The target is the bacterial REDY-like protein HapK: MQTPPNLFILYTLKQGVSPQAFEDWVITTDQPAMRSLARVQSFRTYRAERLLMGEGAPGISYIEAFAIPDLEGFTAEDMAGETVQSIMGAFMGFADAPQFIVVSEIK

The starting binder is a nanobody, numbered sequentially along its chain: QVQLVESGGGLVQAGGSLRLSCAASGSIFGVYVMGWYRQAPGKQRELVAAIDSGGTINYADSVKGRFTISRDNAKNTVYLQMNSLKPGDTAVYYCNLEQLGRLSLYAYWGQGTQVTVSS

Structure prediction before any mutation:
């Protein structure tokens, strides 16, 4: 069984930011860098395309899902590291008011 | 607290240039990004350009090739060189600093400086 995601990041892009420029950065920089960290067991980024039901656009534009079983170690060590600091700095330039949500699966 | 002091706005003819400066002071820590936003009457405030502490730069598509953001880390100052200005660039330009604390993103804003591009 693969480790389920335990950290979700929900956001829109800052007004004026190109979705194509952001997604290029995700593919070329964000995903390779974050996936290189030993504590990150999986990382996926999703574009919100449309509501399945209802009218209008989704209230968020992107969803990120991380599987990081050792979140305590990640926040204490990896977040202080060069990789995460560089990624977070760039991400903050793209994302508008992101929410970082730690979750537990209901079993 | 962080304070942002902006300068360099004004009136310029289309095709002209302006350089904006923003000096940041106060408790600056950790991961942070500085940049410029603008807001024209009746429109939403939009990102113009941002630069992070590692030098990664993001531009709005509407200004790519015409505007250049740069940073002097020793002075905690960012600059926006605006070339080939168009009437559509008319707006109030705001300096912004965002920084990541332990559990929060903090945002600080300058008072804004008017840029007016006449045809």
């Amino acid at each position: 069984m693969q480790t389920p995601p335990n950290l979700f990041i929900l956001y829109t892009l800052k007004q004026g930011v190109s979705p194509q420029a952001f997604e290029d950065w995700v593919i070329t920089t964000d995903q390779p860098a974050m996936r290189s960290l030993a504590r990150v067991q999986s990382f996926r980024t999703y574009r919100a395309e449309r509501l399945l039901m209802g009218e209008g656009a989704p209230g968020i534009s992107y969803i990120e899902a991380f599987a990081i079983p050792d979140l305590e170690g990640f926040t204490a060590e990896d977040m202080a590291g060069e990789t995460v600091q560089s990624i977070m700095g760039a991400f903050m330039g793209f994302a508008d008011a992101p929410q970082f949500i730690v979750v537990s699966e209901i079993k | 607290q962080v304070q942002l002091v902006e300068s360099g706005g004004g009136l310029v003819q289309a095709g002209g240039s302006l350089r904006l400066s923003c000096a940041a002071s106060g408790s600056i820590f950790g991961v942070y990004v500085m940049g410029w936003y603008r807001q024209a009457p009746g429109k939403q405030r939009e990102l113009v350009a941002a630069i992070d502490s590692g030098g990664t730069i993001n531009y709005a598509d509407s200004v790519k090739g015409r505007f250049t953001i740069s940073r002097d880390n020793a002075k905690n100052t960012v600059y926006l060189q605006m070339n080939s200005l168009k009437p559509g660039d008319t707006a109030v330009y705001y300096c912004n600093l965002e920084q990541l604390g332990r559990l929060s993103l903090y945002a600080y804003w300058g008072q804004g400086t008017q840029v007016t591009v006449s045809s």

All structures and effects described here are computed from a model of the interface, not measured.

## Round 1: L100F, L105I and A107D

Three mutations alter the binder's CDR3 loop, where L100 grazes target M88 and M92, L105 rests on target M92 and P98, and A107 has no stable contact. Once they are introduced, the nanobody is predicted to become a weaker binder, and the starting design remains the baseline. The variant cannot be placed reliably on the target, so contacts do not reveal which mutation is responsible.

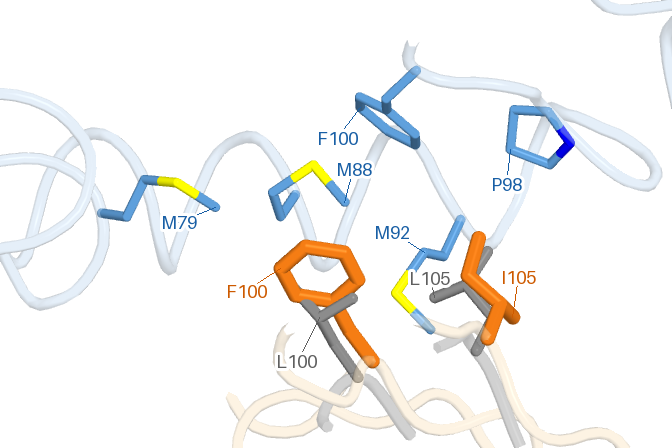
Binder L100F and L105I near target M88, M92 and P98, with old side chains in gray, new ones in orange and target residues in blue. The close-ups each come from a single predicted structure, whose polar contacts are dashed; only those that persist from model to model count as bonds in the text.

## Round 2: V33K, T56F and L105K

Binder V33 and L105 both lie against target M92, L105 also meets target P98, and binder T56 brushes target A90. With V33K, T56F and L105K, the binder is predicted to hold the target less tightly, and the baseline stands. No dependable binding arrangement emerges. Two charged lysines beside a nonpolar methionine are a plausible cause, although their effect cannot be separated from that of T56F.

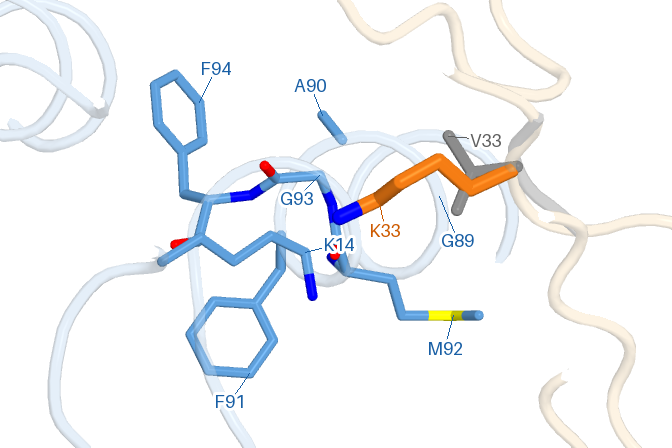
Binder V33K, superimposed on the earlier design's pose, near target K14, M92 and G93.

## Round 3: D52Q, N58M and L105F

In CDR2, binder D52 touches target G89 and hydrogen bonds to the backbone of target A90, while binder N58 meets target F94. Both are mutated along with L105, the partner of target M92 and P98. The variant is expected to engage the target less strongly than the baseline does, and is dropped. All three side chains grow, which might crowd the interface, but the pose is too uncertain to show this.

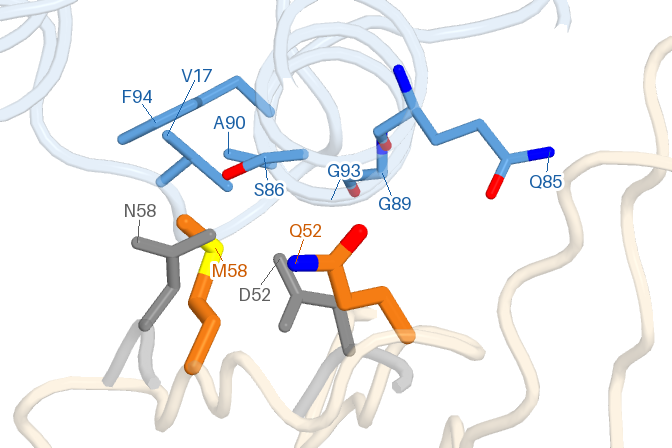
Binder D52Q and N58M near target V17, G89, A90 and F94.

## Round 4: V31M

V31M lengthens a CDR1 side chain that sits against Q85 and M88 on a helical part of the target. Of the two designs, the baseline is the better predicted binder and is kept. The variant finds no convincing position. Because the mutation comes alone, it suggests that there is little room for a long side chain here.

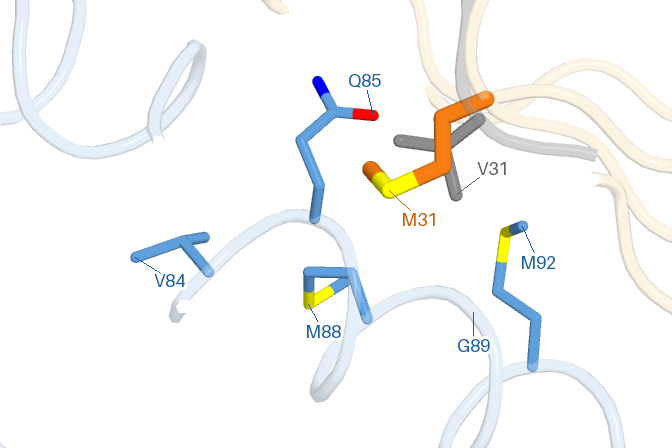
Binder V31M beside target Q85, M88 and G89.

## Round 5: D52N and L100I

D52N removes the charge from the binder residue facing target G89 and A90, and L100I reshapes the leucine that skims target M88 and M92. Once both are made, modelled binding weakens, and neither is retained. These are conservative substitutions, and without a trustworthy pose the loss goes unexplained.

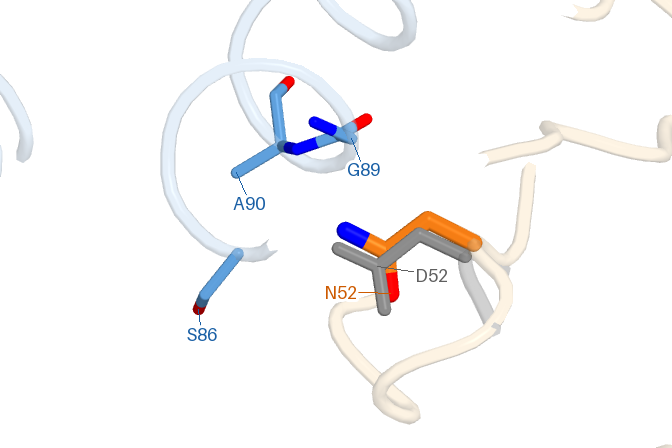
Binder D52N beside target S86, G89 and A90.

## Round 6: N58Y, E98P and L100I

Binder E98, in CDR3, forms a salt bridge with target K14. It is mutated together with N58, which contacts target F94, and L100, at the edge of target M88 and M92. With these mutations, the binder appears in the prediction to bind less tightly, so the baseline is unchanged. The variant's placement is unresolved. Proline cannot form the salt bridge and restricts the backbone, either of which could contribute.

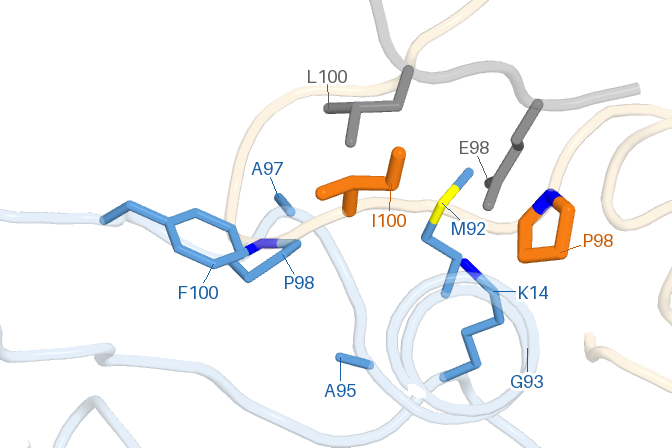
Binder L100I and E98P, overlaid on the earlier design's pose, near target K14, M92 and P98.

## Round 7: V31H and N58L

V31H puts a ring where the binder meets target Q85 and M88, and N58L makes the partner of target F94 nonpolar. The variant is predicted to engage the target less strongly than the baseline does, and is set aside. Its contacts cannot be assigned with confidence. The result agrees with limited room at binder position 31, though N58L may share the responsibility.

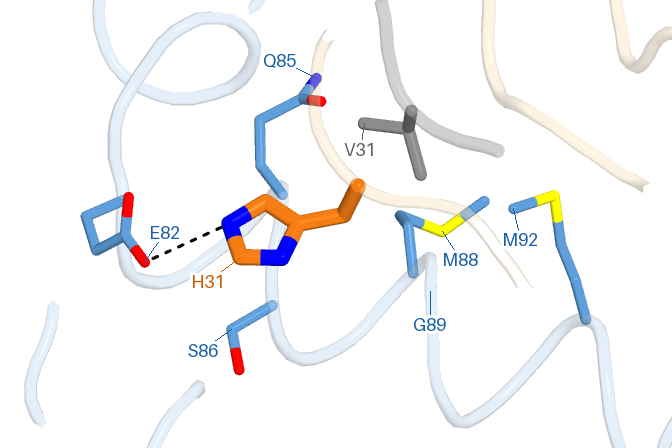
Binder V31H near target Q85, M88 and G89.

## Round 8: V31A, D52S and N58V

V31A shortens the binder side chain against target Q85 and M88, D52S shortens the one against target G89 and A90, and N58V replaces the amide beside target F94. Of the two designs, the variant is by far the better predicted binder, and it becomes the baseline.

Binder A31 keeps both neighbours and adds a backbone hydrogen bond to target Q85. Binder S52 stays on target G89 without the hydrogen bond to A90, and binder V58 reaches target V17 and G93 as well as F94. Smaller side chains probably let the loops approach the helix, while valine suits the nonpolar patch. No single mutation can be given the credit.

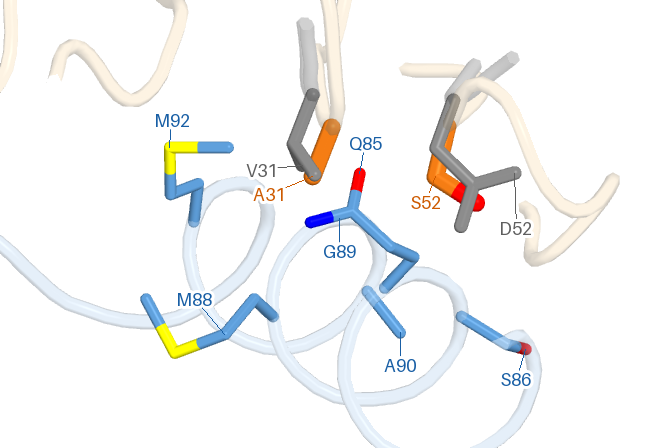
Binder V31A and D52S near target Q85, M88, G89 and A90.

## Round 9: Y32N, S53N and L100F

In the new baseline, binder Y32 only brushes target G89 and M92, binder S53 has no lasting contact, and binder L100 rests on target M88. Once Y32N, S53N and L100F are introduced, the nanobody becomes a tighter binder in the model, and all three are carried forward.

Binder N32 and N53 remain as peripheral as their predecessors. Binder F100, however, spans target M79, M88 and M92, and binder L103 now reaches M79 too. Flexible methionines pack well around aromatic rings, making this a likely source of the gain, although L100F is not tested alone and also appears in the weaker predicted variant of round 1.

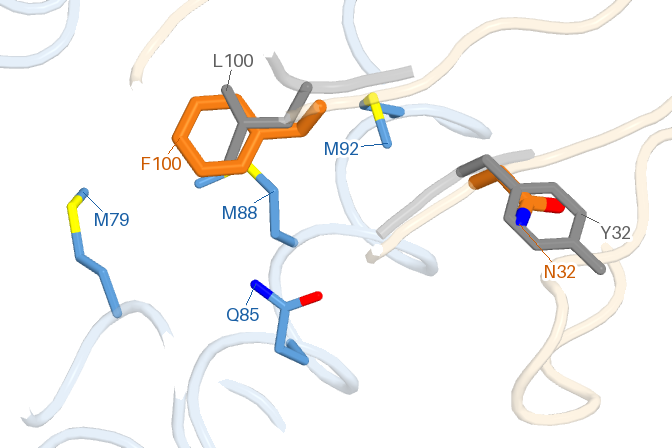
Binder L100F and Y32N near target M79, Q85, M88 and M92.

## Round 10: G30S

G30S adds a small polar side chain to CDR1, where the glycine lightly touches target Q85. With G30S, the binder is expected to bind more tightly, and the mutation joins the baseline. S30 itself still only grazes Q85. Elsewhere, binder V33 gains target G93 and binder E98 gains target M92, while binder A31 loses target M88 and binder V58 loses G93. Serine may settle the loop differently, but these exchanges do not clearly explain the gain.

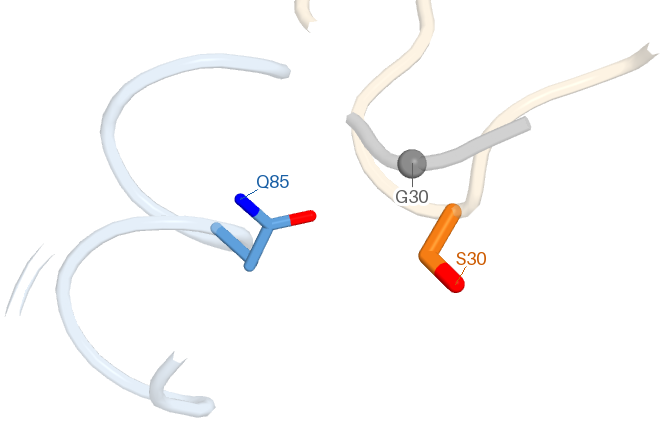
Binder G30S beside target Q85.

## Round 11: L105H

L105H places a polar ring where the binder's leucine lies on target M92 and P98. The variant is computed to engage the target less strongly than the baseline does, and is discarded. H105 holds no consistent contact, binder E98 leaves target M92, and binder L103 leaves target T75 and M79. Histidine seems poorly suited to this nonpolar surface, and the disturbance appears to spread along CDR3.

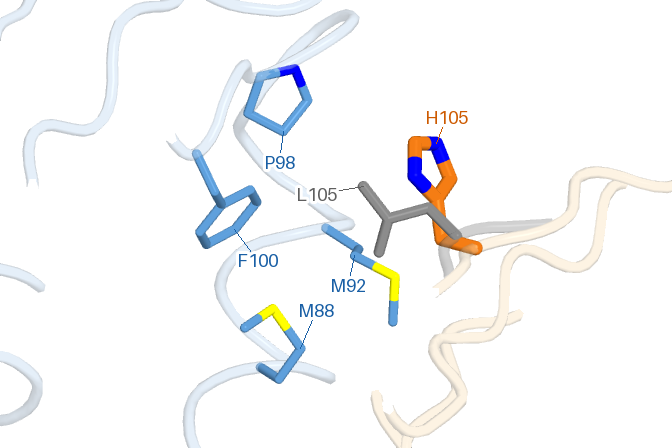
Binder L105H near target M88, M92 and P98.

## Round 12: A31S

A31S adds a hydroxyl to the binder alanine that rests against target Q85. Between baseline and variant, neither is clearly the better predicted binder, so alanine stays. S31 hydrogen bonds to the backbone of target Q85 and G89, binder S30 gains a hydrogen bond to Q85, and binder V58 regains target G93. The new bonds may only repay the cost of taking polar groups out of water.

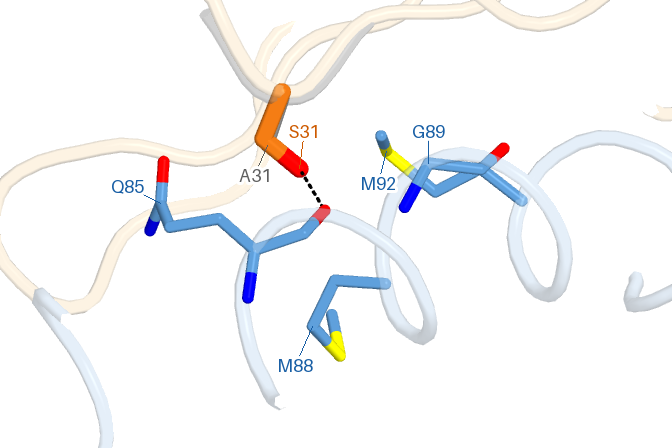
Binder A31S beside target Q85, M88 and G89.

## Round 13: L105E

L105E brings a negative charge to the binder position over target M92 and P98. Once it is introduced, predicted binding weakens, and leucine is retained. E105 still touches M92 but not P98, and binder E98 loses its contact with M92. As with histidine, the likely difficulty is a polar group on a nonpolar surface.

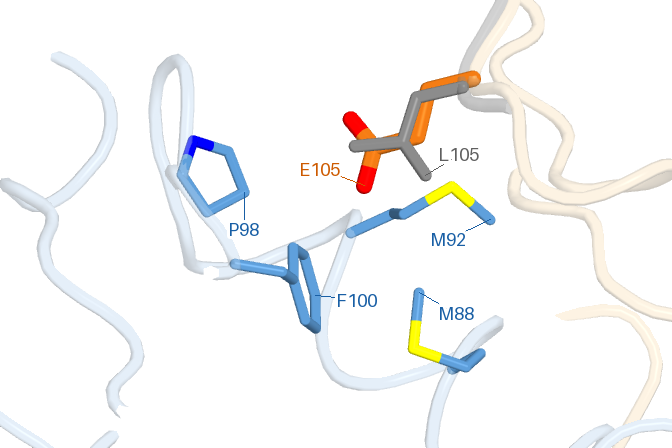
Binder L105E near target M92 and P98.

## Round 14: G101V and L105I

Binder G101 has no regular partner on the target, whereas binder L105 covers target M92 and P98. With G101V and L105I, the binder is predicted to bind more tightly, and this variant becomes the baseline.

V101 likewise makes no stable contact, I105 keeps only M92, and binder S30 gains a hydrogen bond to target Q85. Contact with target P98 thus seems dispensable when position 105 stays nonpolar. The two beta-branched residues may stiffen CDR3 in a useful shape, but their separate contributions are unknown.

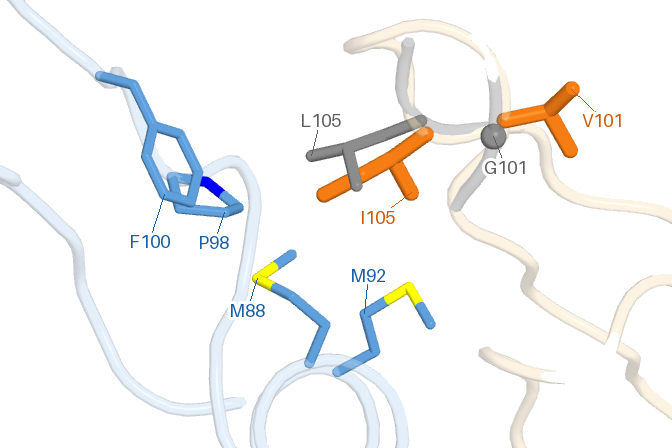
Binder L105I and G101V with target M88, M92 and P98.

## Round 15: S30N and E98W

S30N replaces the binder's hydrogen-bonding partner for target Q85, and E98W replaces its salt-bridge partner for target K14. The variant is predicted to engage the target far less strongly than the baseline does, and is not kept. N30 scarcely reaches Q85, and W98 lies on target M92 with no charge to offer K14. Both polar interactions disappear, and the added packing apparently cannot compensate.

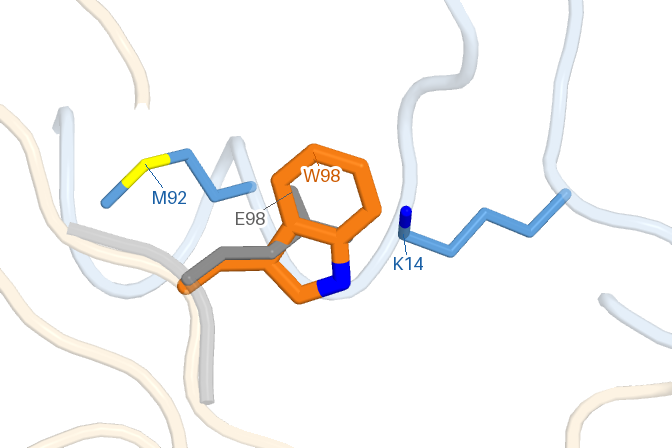
Binder E98W near target K14 and M92.

## Round 16: S52N and E98T

S52N enlarges the binder residue on target G89, while E98T puts a short, neutral side chain in place of the glutamate paired with target K14. Of the two designs, the baseline is much the better predicted binder and is retained. N52 touches target G89 and A90, and T98 touches target M92, but the salt bridge is gone. Its loss is shared with round 15 and is the simplest explanation for both large declines, though each includes a second mutation.

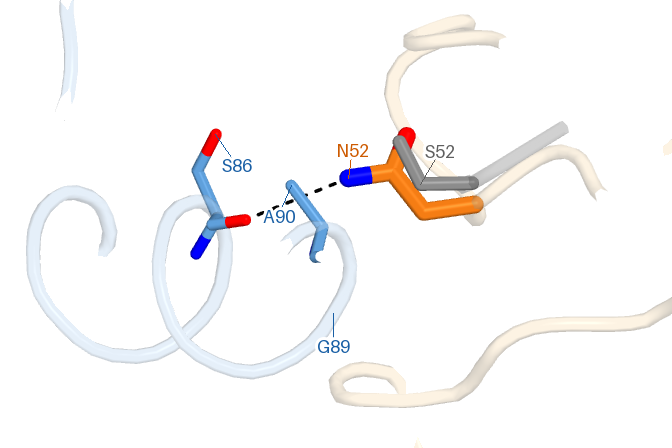
Binder S52N beside target S86, G89 and A90.

## What the predictions favor

The best design is that of round 14, which carries G30S, V31A, Y32N, D52S, S53N, N58V, L100F, G101V and L105I and is predicted to bind far better than the start.

Its sequence is: QVQLVESGGGLVQAGGSLRLSCAASGSIFSANVMGWYRQAPGKQRELVAAISNGGTIVYADSVKGRFTISRDNAKNTVYLQMNSLKPGDTAVYYCNLEQFVRLSIYAYWGQGTQVTVSS

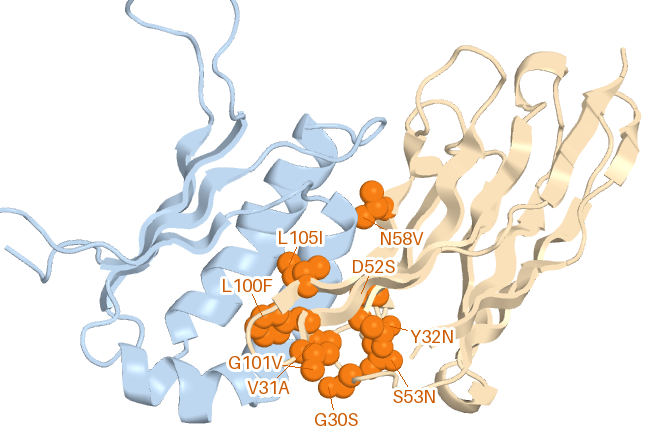
The whole final complex, with the target in pale blue, the binder in pale orange and side chains that differ from the start as orange spheres.

The predictions favor a binder that covers HapK's methionines with nonpolar side chains. An aromatic ring at binder position 100 spans target M79, M88 and M92, supported by binder V33, L103 and an aliphatic residue at 105. Valine at binder position 58 suits the patch formed by target V17 and F94.

Along the helical surface at target Q85 and G89, small binder residues are preferred: serine at 30, alanine or serine at 31, and serine at 52. At the target's K14 and Q15 loop, the favored binder keeps E98 for the salt bridge, together with the framework contacts of Y37, E46 and L47, which are never varied.

The changes to avoid, on these predictions, are bulk at binder position 31, polar or charged residues at 105, and loss of the acid at 98. Amide side chains at 52 also appear only in poorer variants, although the evidence at 52 and 98 comes entirely from combined mutations.